Interviewer: The target is a copper amine oxidase-like N-terminal domain-containing protein from Sporotomaculum syntrophicum, possibly just one domain of it, and the binder is a nanobody, numbered sequentially along its chain.

Target sequence: MLFSNIRVVVDGALLLDTDEPFLLNGRVYVPLRTVAEALDKEVAWQDNLVLIGSGKQGLLLPYLAPPSVHGVNWRVGESQVNGTVYEQGFHVVGMKGWKEADMTFNVGQKYIKEISGSIALDDGNKENVQPVKVKIMLDKEIIWQGTLKSGQKPIPITIKPAVKSRQIIVQMDNLAETRIDFIGFKAKY

Starting nanobody: EVQLVESGGGTVQPGGSLRLSCEVSGTLRNVQRYGWDRQAPGKQRELVATITLDGKPGYADSVKGRFAISRDKDKNTVYLEMNNLKPEDTAVYYCDVSQLNIVRGQQYYSWGQGTQVTVSS

Structure prediction before any mutation:
Amino acid sequence: MLFSNIRVVVDGALLLDTDEPFLLNGRVYVPLRTVAEALDKEVAWQDNLVLIGSGKQGLLLPYLAPPSVHGVNWRVGESQVNGTVYEQGFHVVGMKGWKEADMTFNVGQKYIKEISGSIALDDGNKENVQPVKVKIMLDKEIIWQGTLKSGQKPIPITIKPAVKSRQIIVQMDNLAETRIDFIGFKAKY
Amino acid sequence: EVQLVESGGGTVQPGGSLRLSCEVSGTLRNVQRYGWDRQAPGKQRELVATITLDGKPGYADSVKGRFAISRDKDKNTVYLEMNNLKPEDTAVYYCDVSQLNIVRGQQYYSWGQGTQVTVSS
């Protein structure tokens, strides 16, 4: 660690009551909590995640628990449905040769208060893709199911589980190479 | 860095069986699943089998019921048992591992050099 009188300025104001920043391997390291609080954001630590400014609004499912997957690729990112851009969420794309696909989020016996968001087929899909059947389960219990068709508005989902769960499971049938968007799909706990 | 070394390929008659092995070494971060891909001459690489860390397998339609994926955690080795082999199973088979890039929120893959499987009279 190298201390070289490094200072932090946040929105034009010098931070005064903070640990001194330092250099390590050509990189500057700054006191995260002090910087975040100067930006009026809370900082929390959870399961090797540093959470800035969003601890009470819940976590996108992949950040709560990275999924194990069969037959899909997935990514956190924005989506577009019927011309509207949604900046937060994750999406999946089915793999060629895999009619059935699933995602499993291992949540480790957490008491989940709410799972919410919307689900839709992305605008990047071909016209007239086959309908995709989707089930969402907590452990073995189906808590939502539906069929996604081209041109539909995002379907809102709000689930308030009554019991602790080990896994959130998303099963998808007839997926092929279709992209499904999970718009703002979060768990509060 | 992750290294994957496949073995067990060879030539077999239609209806025969082979068992592929994949030894996994190096530093792994946020593993999402292990898998086997294959690529035949003139065709795109395709994912044929996957296994999660808790041991749940998944298969492409073309191999379901004929192939079985498994993992030995102690040896850090992934296996593919291939039964009732057909000429269309002829390909180079690659072992892969999917890891999570937490910052980008997406999977990334590492794979080995592959092992040849040939099904012919």

Where is the site?

Designer: It centres on the target's strand residues S68 to V76 and the loop from M95 to K99. All structures and binding effects here are computed, and only experiments could confirm them. Each trial is compared with the parent, the best design so far.

Interviewer: Tell me if K to S at position 56, in the binder's CDR2, compromises binding.

Designer: It doesn't; predicted binding strengthens, and this becomes the parent. Lysine hydrogen-bonds to the target's Q167, while its backbone bonds to the target's H70. Serine gives up Q167, keeps the backbone bond and adds a side-chain bond to H70. A short polar group seems to suit this spot beside the histidine.

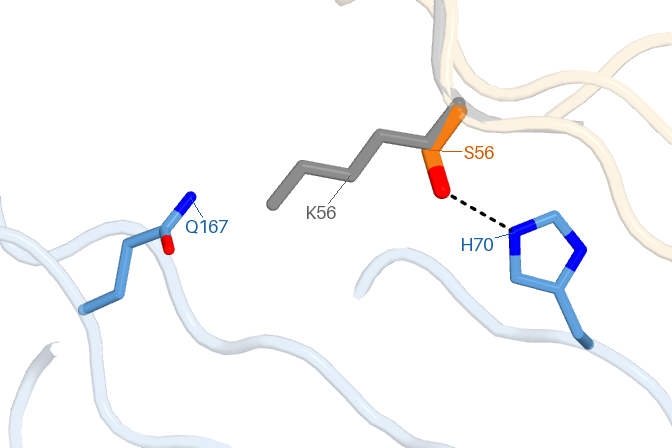
K to S at binder position 56, with the old side chain gray, the new one orange and the target's H70 and Q167 blue. Throughout, dashed lines are the polar contacts of just the one model drawn; the text follows the consensus of the predictions, so the two can differ.

Interviewer: Characterise the effect of T to K at position 52, also in CDR2.

Designer: Favourable: modelled binding improves, and the swap is carried forward. Threonine rests against the target's S68 and H70. Lysine keeps those contacts, adds V69, and reaches far enough for a salt bridge with the target's D102 and a hydrogen bond to its T104. The gain probably comes from a long chain that lies along the surface and delivers positive charge to an acid.

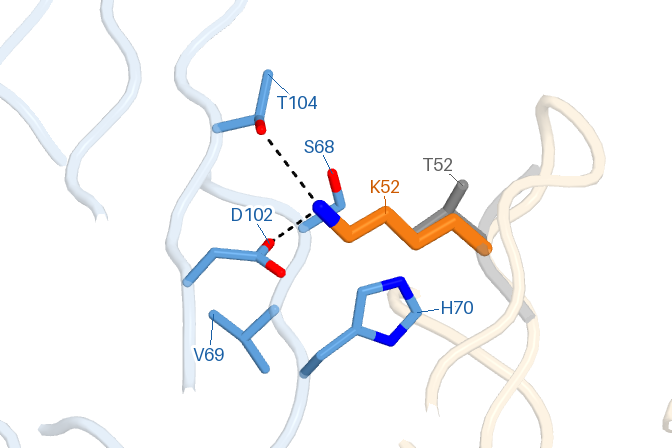
T to K at binder position 52, with the target's S68, V69, H70, D102 and T104.

Interviewer: Does T to R at position 50, in CDR2, favour binding or disfavour it?

Designer: It strongly disfavours it in the prediction, so the parent stays. Threonine hydrogen-bonds to the target's H70 and sits against its W98. With arginine, the complex can't be modelled reliably, so there are no new contacts to interpret. My inference is that a long, charged chain doesn't fit where threonine does.

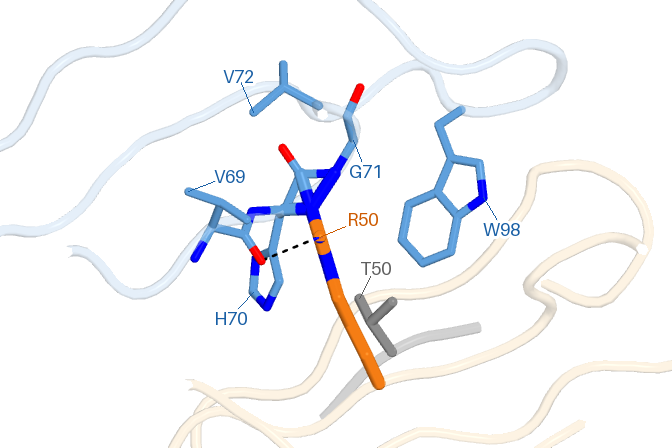
T to R at binder position 50, with the target's V69, H70, G71, V72 and W98.

Interviewer: Tell me if T to A at that position compromises binding.

Designer: Yes, predicted binding is compromised, though less severely, and threonine stays. Alanine has no hydroxyl and only grazes the target's H70 and W98. The binder's S56 also loses its side-chain bond to H70. Taken with arginine, this suggests the position needs both modest bulk and a well-placed hydrogen-bonding group.

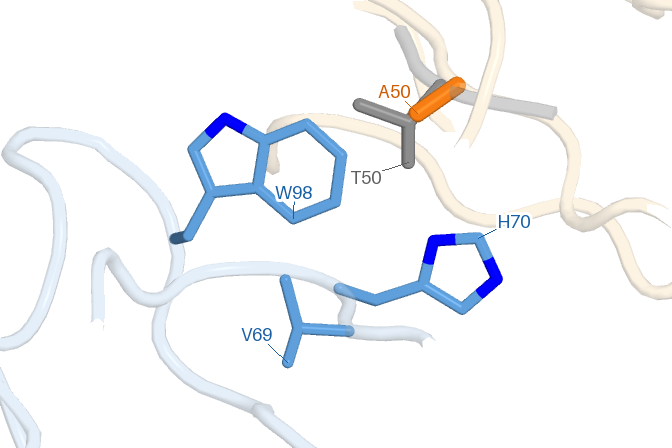
T to A at binder position 50, with the target's V69, H70 and W98.

Interviewer: Characterise the joint effect of Q to N at position 32, in CDR1, and Q to E at position 106, in CDR3.

Designer: Favourable: computed binding improves, and both enter the parent. Glutamine 32 only skims the target's P66, P67, S68 and W74, whereas the shorter asparagine hydrogen-bonds to the backbone of P67 and V69. At binder position 106, glutamate still lies against the target's R75 but turns a hydrogen bond with it into a salt bridge. Either could help, and since they arrive together, neither can take the credit.

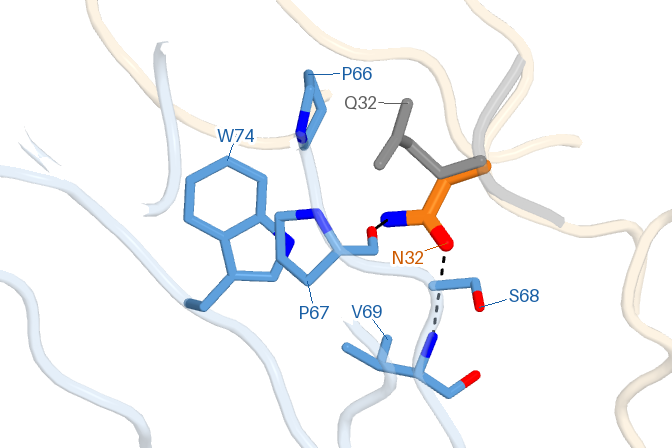
Q to N at binder position 32, with the target's P66, P67, S68, V69 and W74.

Interviewer: Does Q to P at position 107, in CDR3, favour binding or disfavour it?

Designer: Neither, the prediction suggests, so glutamine stays. Both residues lean on the target's W74, but proline loses the hydrogen bond to its backbone. That bond may matter little, or proline's rigidity may offset the loss.

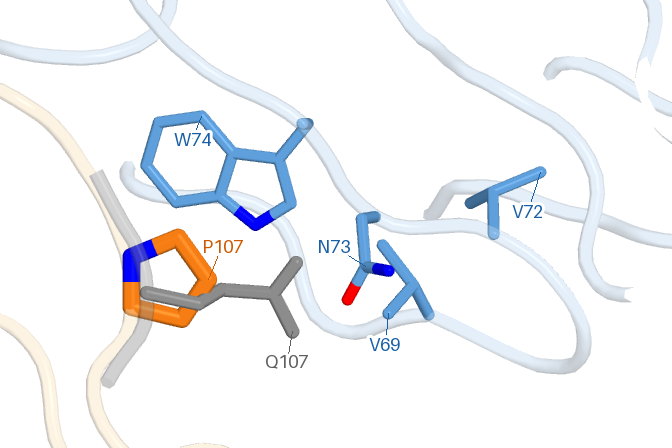
Q to P at binder position 107, with the target's V69, V72, N73 and W74.

Interviewer: Tell me if I to W at position 51, in CDR2, compromises binding.

Designer: Yes, modelled binding is badly compromised, and the swap is dropped. Isoleucine only brushes the target's H70, and tryptophan makes no consistent contact, which hardly explains so large a loss. This position usually faces into a nanobody's fold, so a bulky ring may distort the loop carrying the binder's T50 and K52.

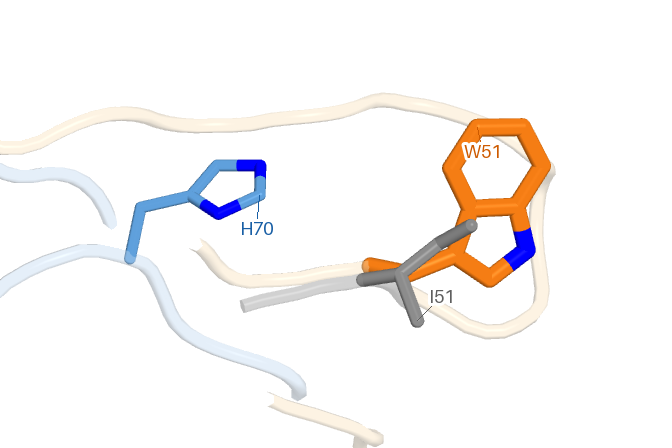
I to W at binder position 51, with the target's H70.

Interviewer: Characterise the effect of L to A at position 100, in CDR3.

Designer: Favourable: predicted binding improves, giving a new parent. Leucine presses against the target's P66 and W74, and alanine keeps only W74. Elsewhere, though, the binder's R33 now meets the target's V69, and the binder's I102 settles onto the target's L49 and P66. Removing bulk apparently lets neighbouring residues come closer.

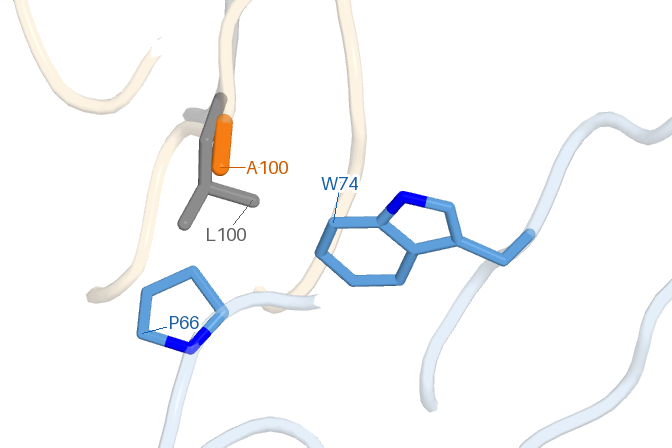
L to A at binder position 100, with the target's P66 and W74.

Interviewer: Does I to V at position 102, in CDR3, favour binding or disfavour it?

Designer: Neither, by the computed estimate, and isoleucine is retained. It covers the target's D47, L49 and P66. The smaller valine misses P66, but the binder's A100 picks up that contact, which may compensate.

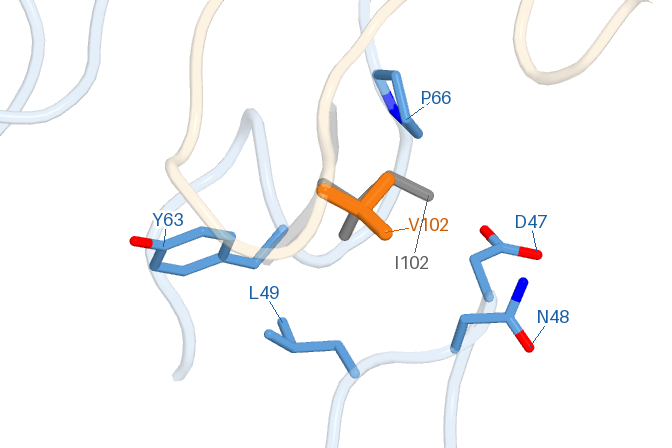
I to V at binder position 102, with the target's D47, N48, L49, Y63 and P66.

Interviewer: Tell me if N to D at position 101, in CDR3, compromises binding.

Designer: No, predicted binding is intact, though no better, so the parent stands. Neither residue keeps any contact with the target, so the new charge presumably has nothing there to attract or repel.

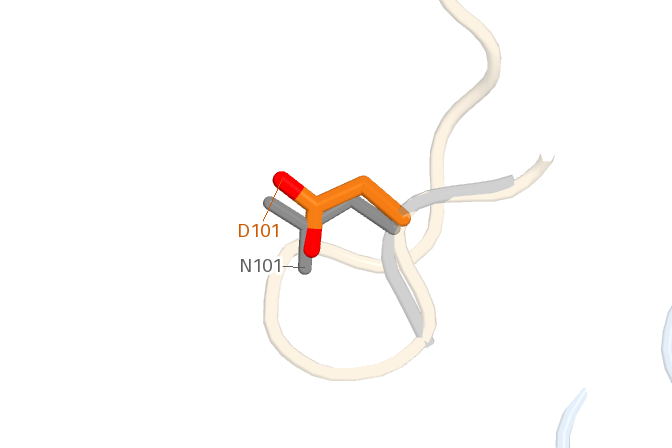
N to D at binder position 101, with no target residue near enough to draw.

Interviewer: Characterise the effect of V to L at position 103, in CDR3.

Designer: Neutral: modelled binding is essentially unaltered, and valine stays. It lightly touches the target's N48, L49 and Y63, and leucine just grazes N48 and L49. The binder's A100 gains contact with the target's P66, to no clear benefit.

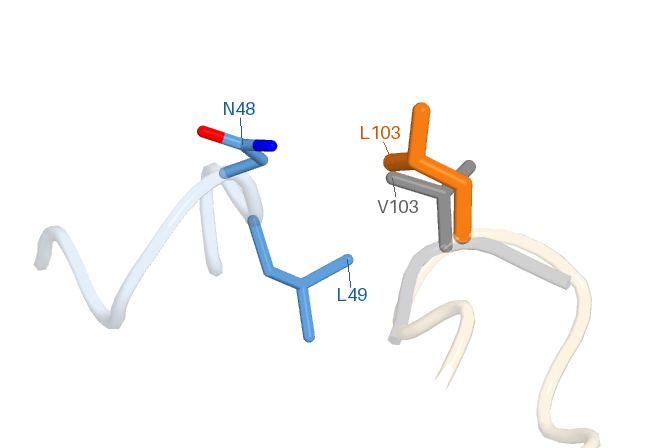
V to L at binder position 103, with the target's N48 and L49.

Interviewer: Does Y to F at position 59, in CDR2, favour binding or disfavour it?

Designer: Neither, it seems from the prediction, so tyrosine remains. Both rings make only glancing contact with the target's W98, and the hydroxyl that phenylalanine lacks has no bond to the target to lose.

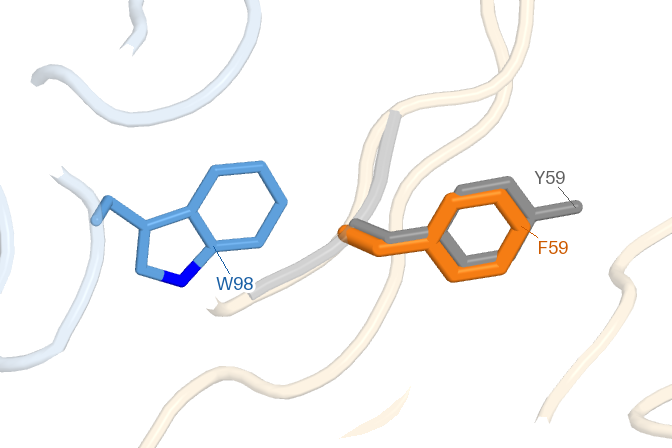
Y to F at binder position 59, with the target's W98.

Interviewer: Tell me if P to S at position 57, in CDR2, compromises binding.

Designer: No, computed binding is about the same, and the parent keeps proline. Either residue only skims the target's H70. The binder's S56 loses its backbone bond to H70, perhaps because the loop loosens, but with no evident cost.

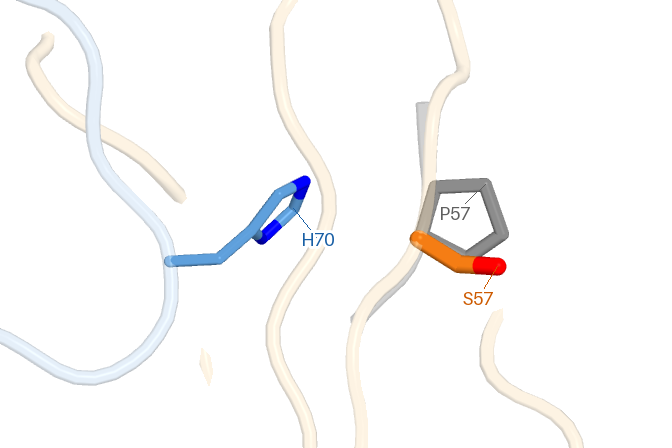
P to S at binder position 57, with the target's H70.

Interviewer: Characterise the effect of Y to N at position 109, in CDR3.

Designer: Neutral: predicted binding hardly moves, and the swap isn't kept. Tyrosine hydrogen-bonds to the target's N73, while the shorter asparagine has no lasting contact. That bond probably adds little, as is common where water can stand in for a polar partner.

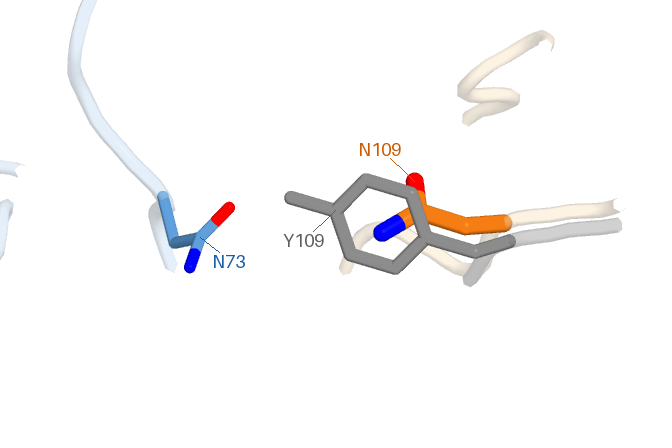
Y to N at binder position 109, with the target's N73.

Interviewer: Does V to R at position 103 favour binding or disfavour it?

Designer: Neither, as modelled, so valine stays again. Of the target's N48, L49 and Y63, arginine brushes only Y63, and the binder's I102 slips off L49. With valine, leucine and arginine faring alike, this position looks peripheral.

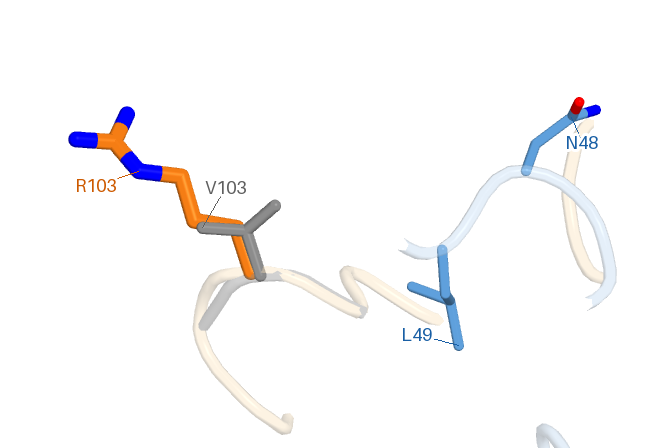
V to R at binder position 103, with the target's N48 and L49.

Interviewer: Tell me if S to D at position 56 compromises binding.

Designer: No, predicted binding holds about level, and serine is kept. Aspartate preserves the backbone and side-chain bonds to the target's H70, but brings negative charge near the target's D102. Meanwhile the binder's N32 gains bonds to the target's W74 and P67 backbone. These effects may cancel, and a short polar residue again seems to fit.

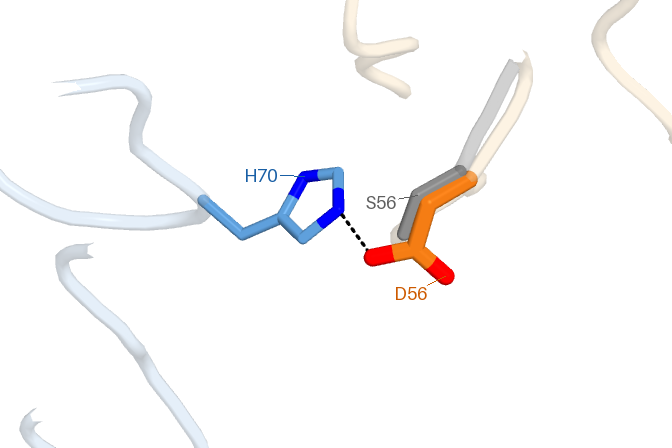
S to D at binder position 56, with the target's H70.

Interviewer: Which design comes out best overall?

Designer: The one combining the binder's N32, K52, S56, A100 and E106. Its predicted binding is far better than the starting design's, and its interface is modelled with confidence.

Final nanobody: EVQLVESGGGTVQPGGSLRLSCEVSGTLRNVNRYGWDRQAPGKQRELVATIKLDGSPGYADSVKGRFAISRDKDKNTVYLEMNNLKPEDTAVYYCDVSQANIVRGEQYYSWGQGTQVTVSS

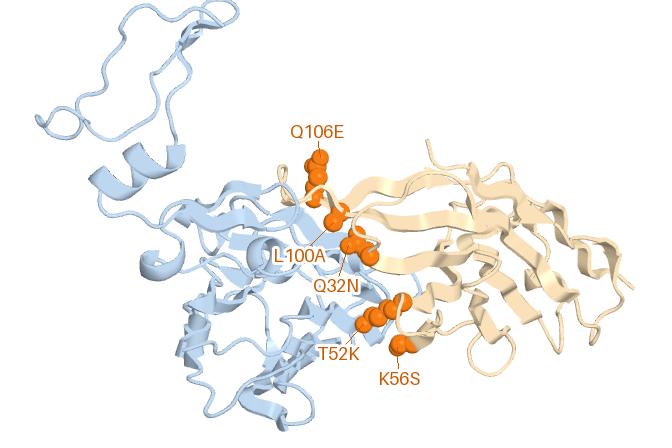
The whole final complex, with the target pale blue, the binder pale orange and the side chains that differ from the start as orange spheres.

Interviewer: So what does this target want from a binder?

Designer: In CDR2, the predictions favour threonine at 50 against the target's H70 and W98, lysine at 52 reaching its D102, and a short polar residue at 56 bonding to H70. In CDR3, they favour a small residue at 100 beside the target's W74, with isoleucine or valine at 102 over its L49. The binder's N32 and E106 are supported only as a pair. E106 meets the target's R75, while N32 ends up against its W74, so its earlier backbone bonds look changeable.

Other binder contacts persist but go untested: L47 and A60 on the target's W98, D61 with its G97, K64 with its E100, and G105 with its V76. Binder positions 57, 59, 101, 103, 107 and 109 tolerate the swaps tried. The predictions argue against arginine or alanine at binder position 50, tryptophan at 51, and a return to leucine's bulk at 100.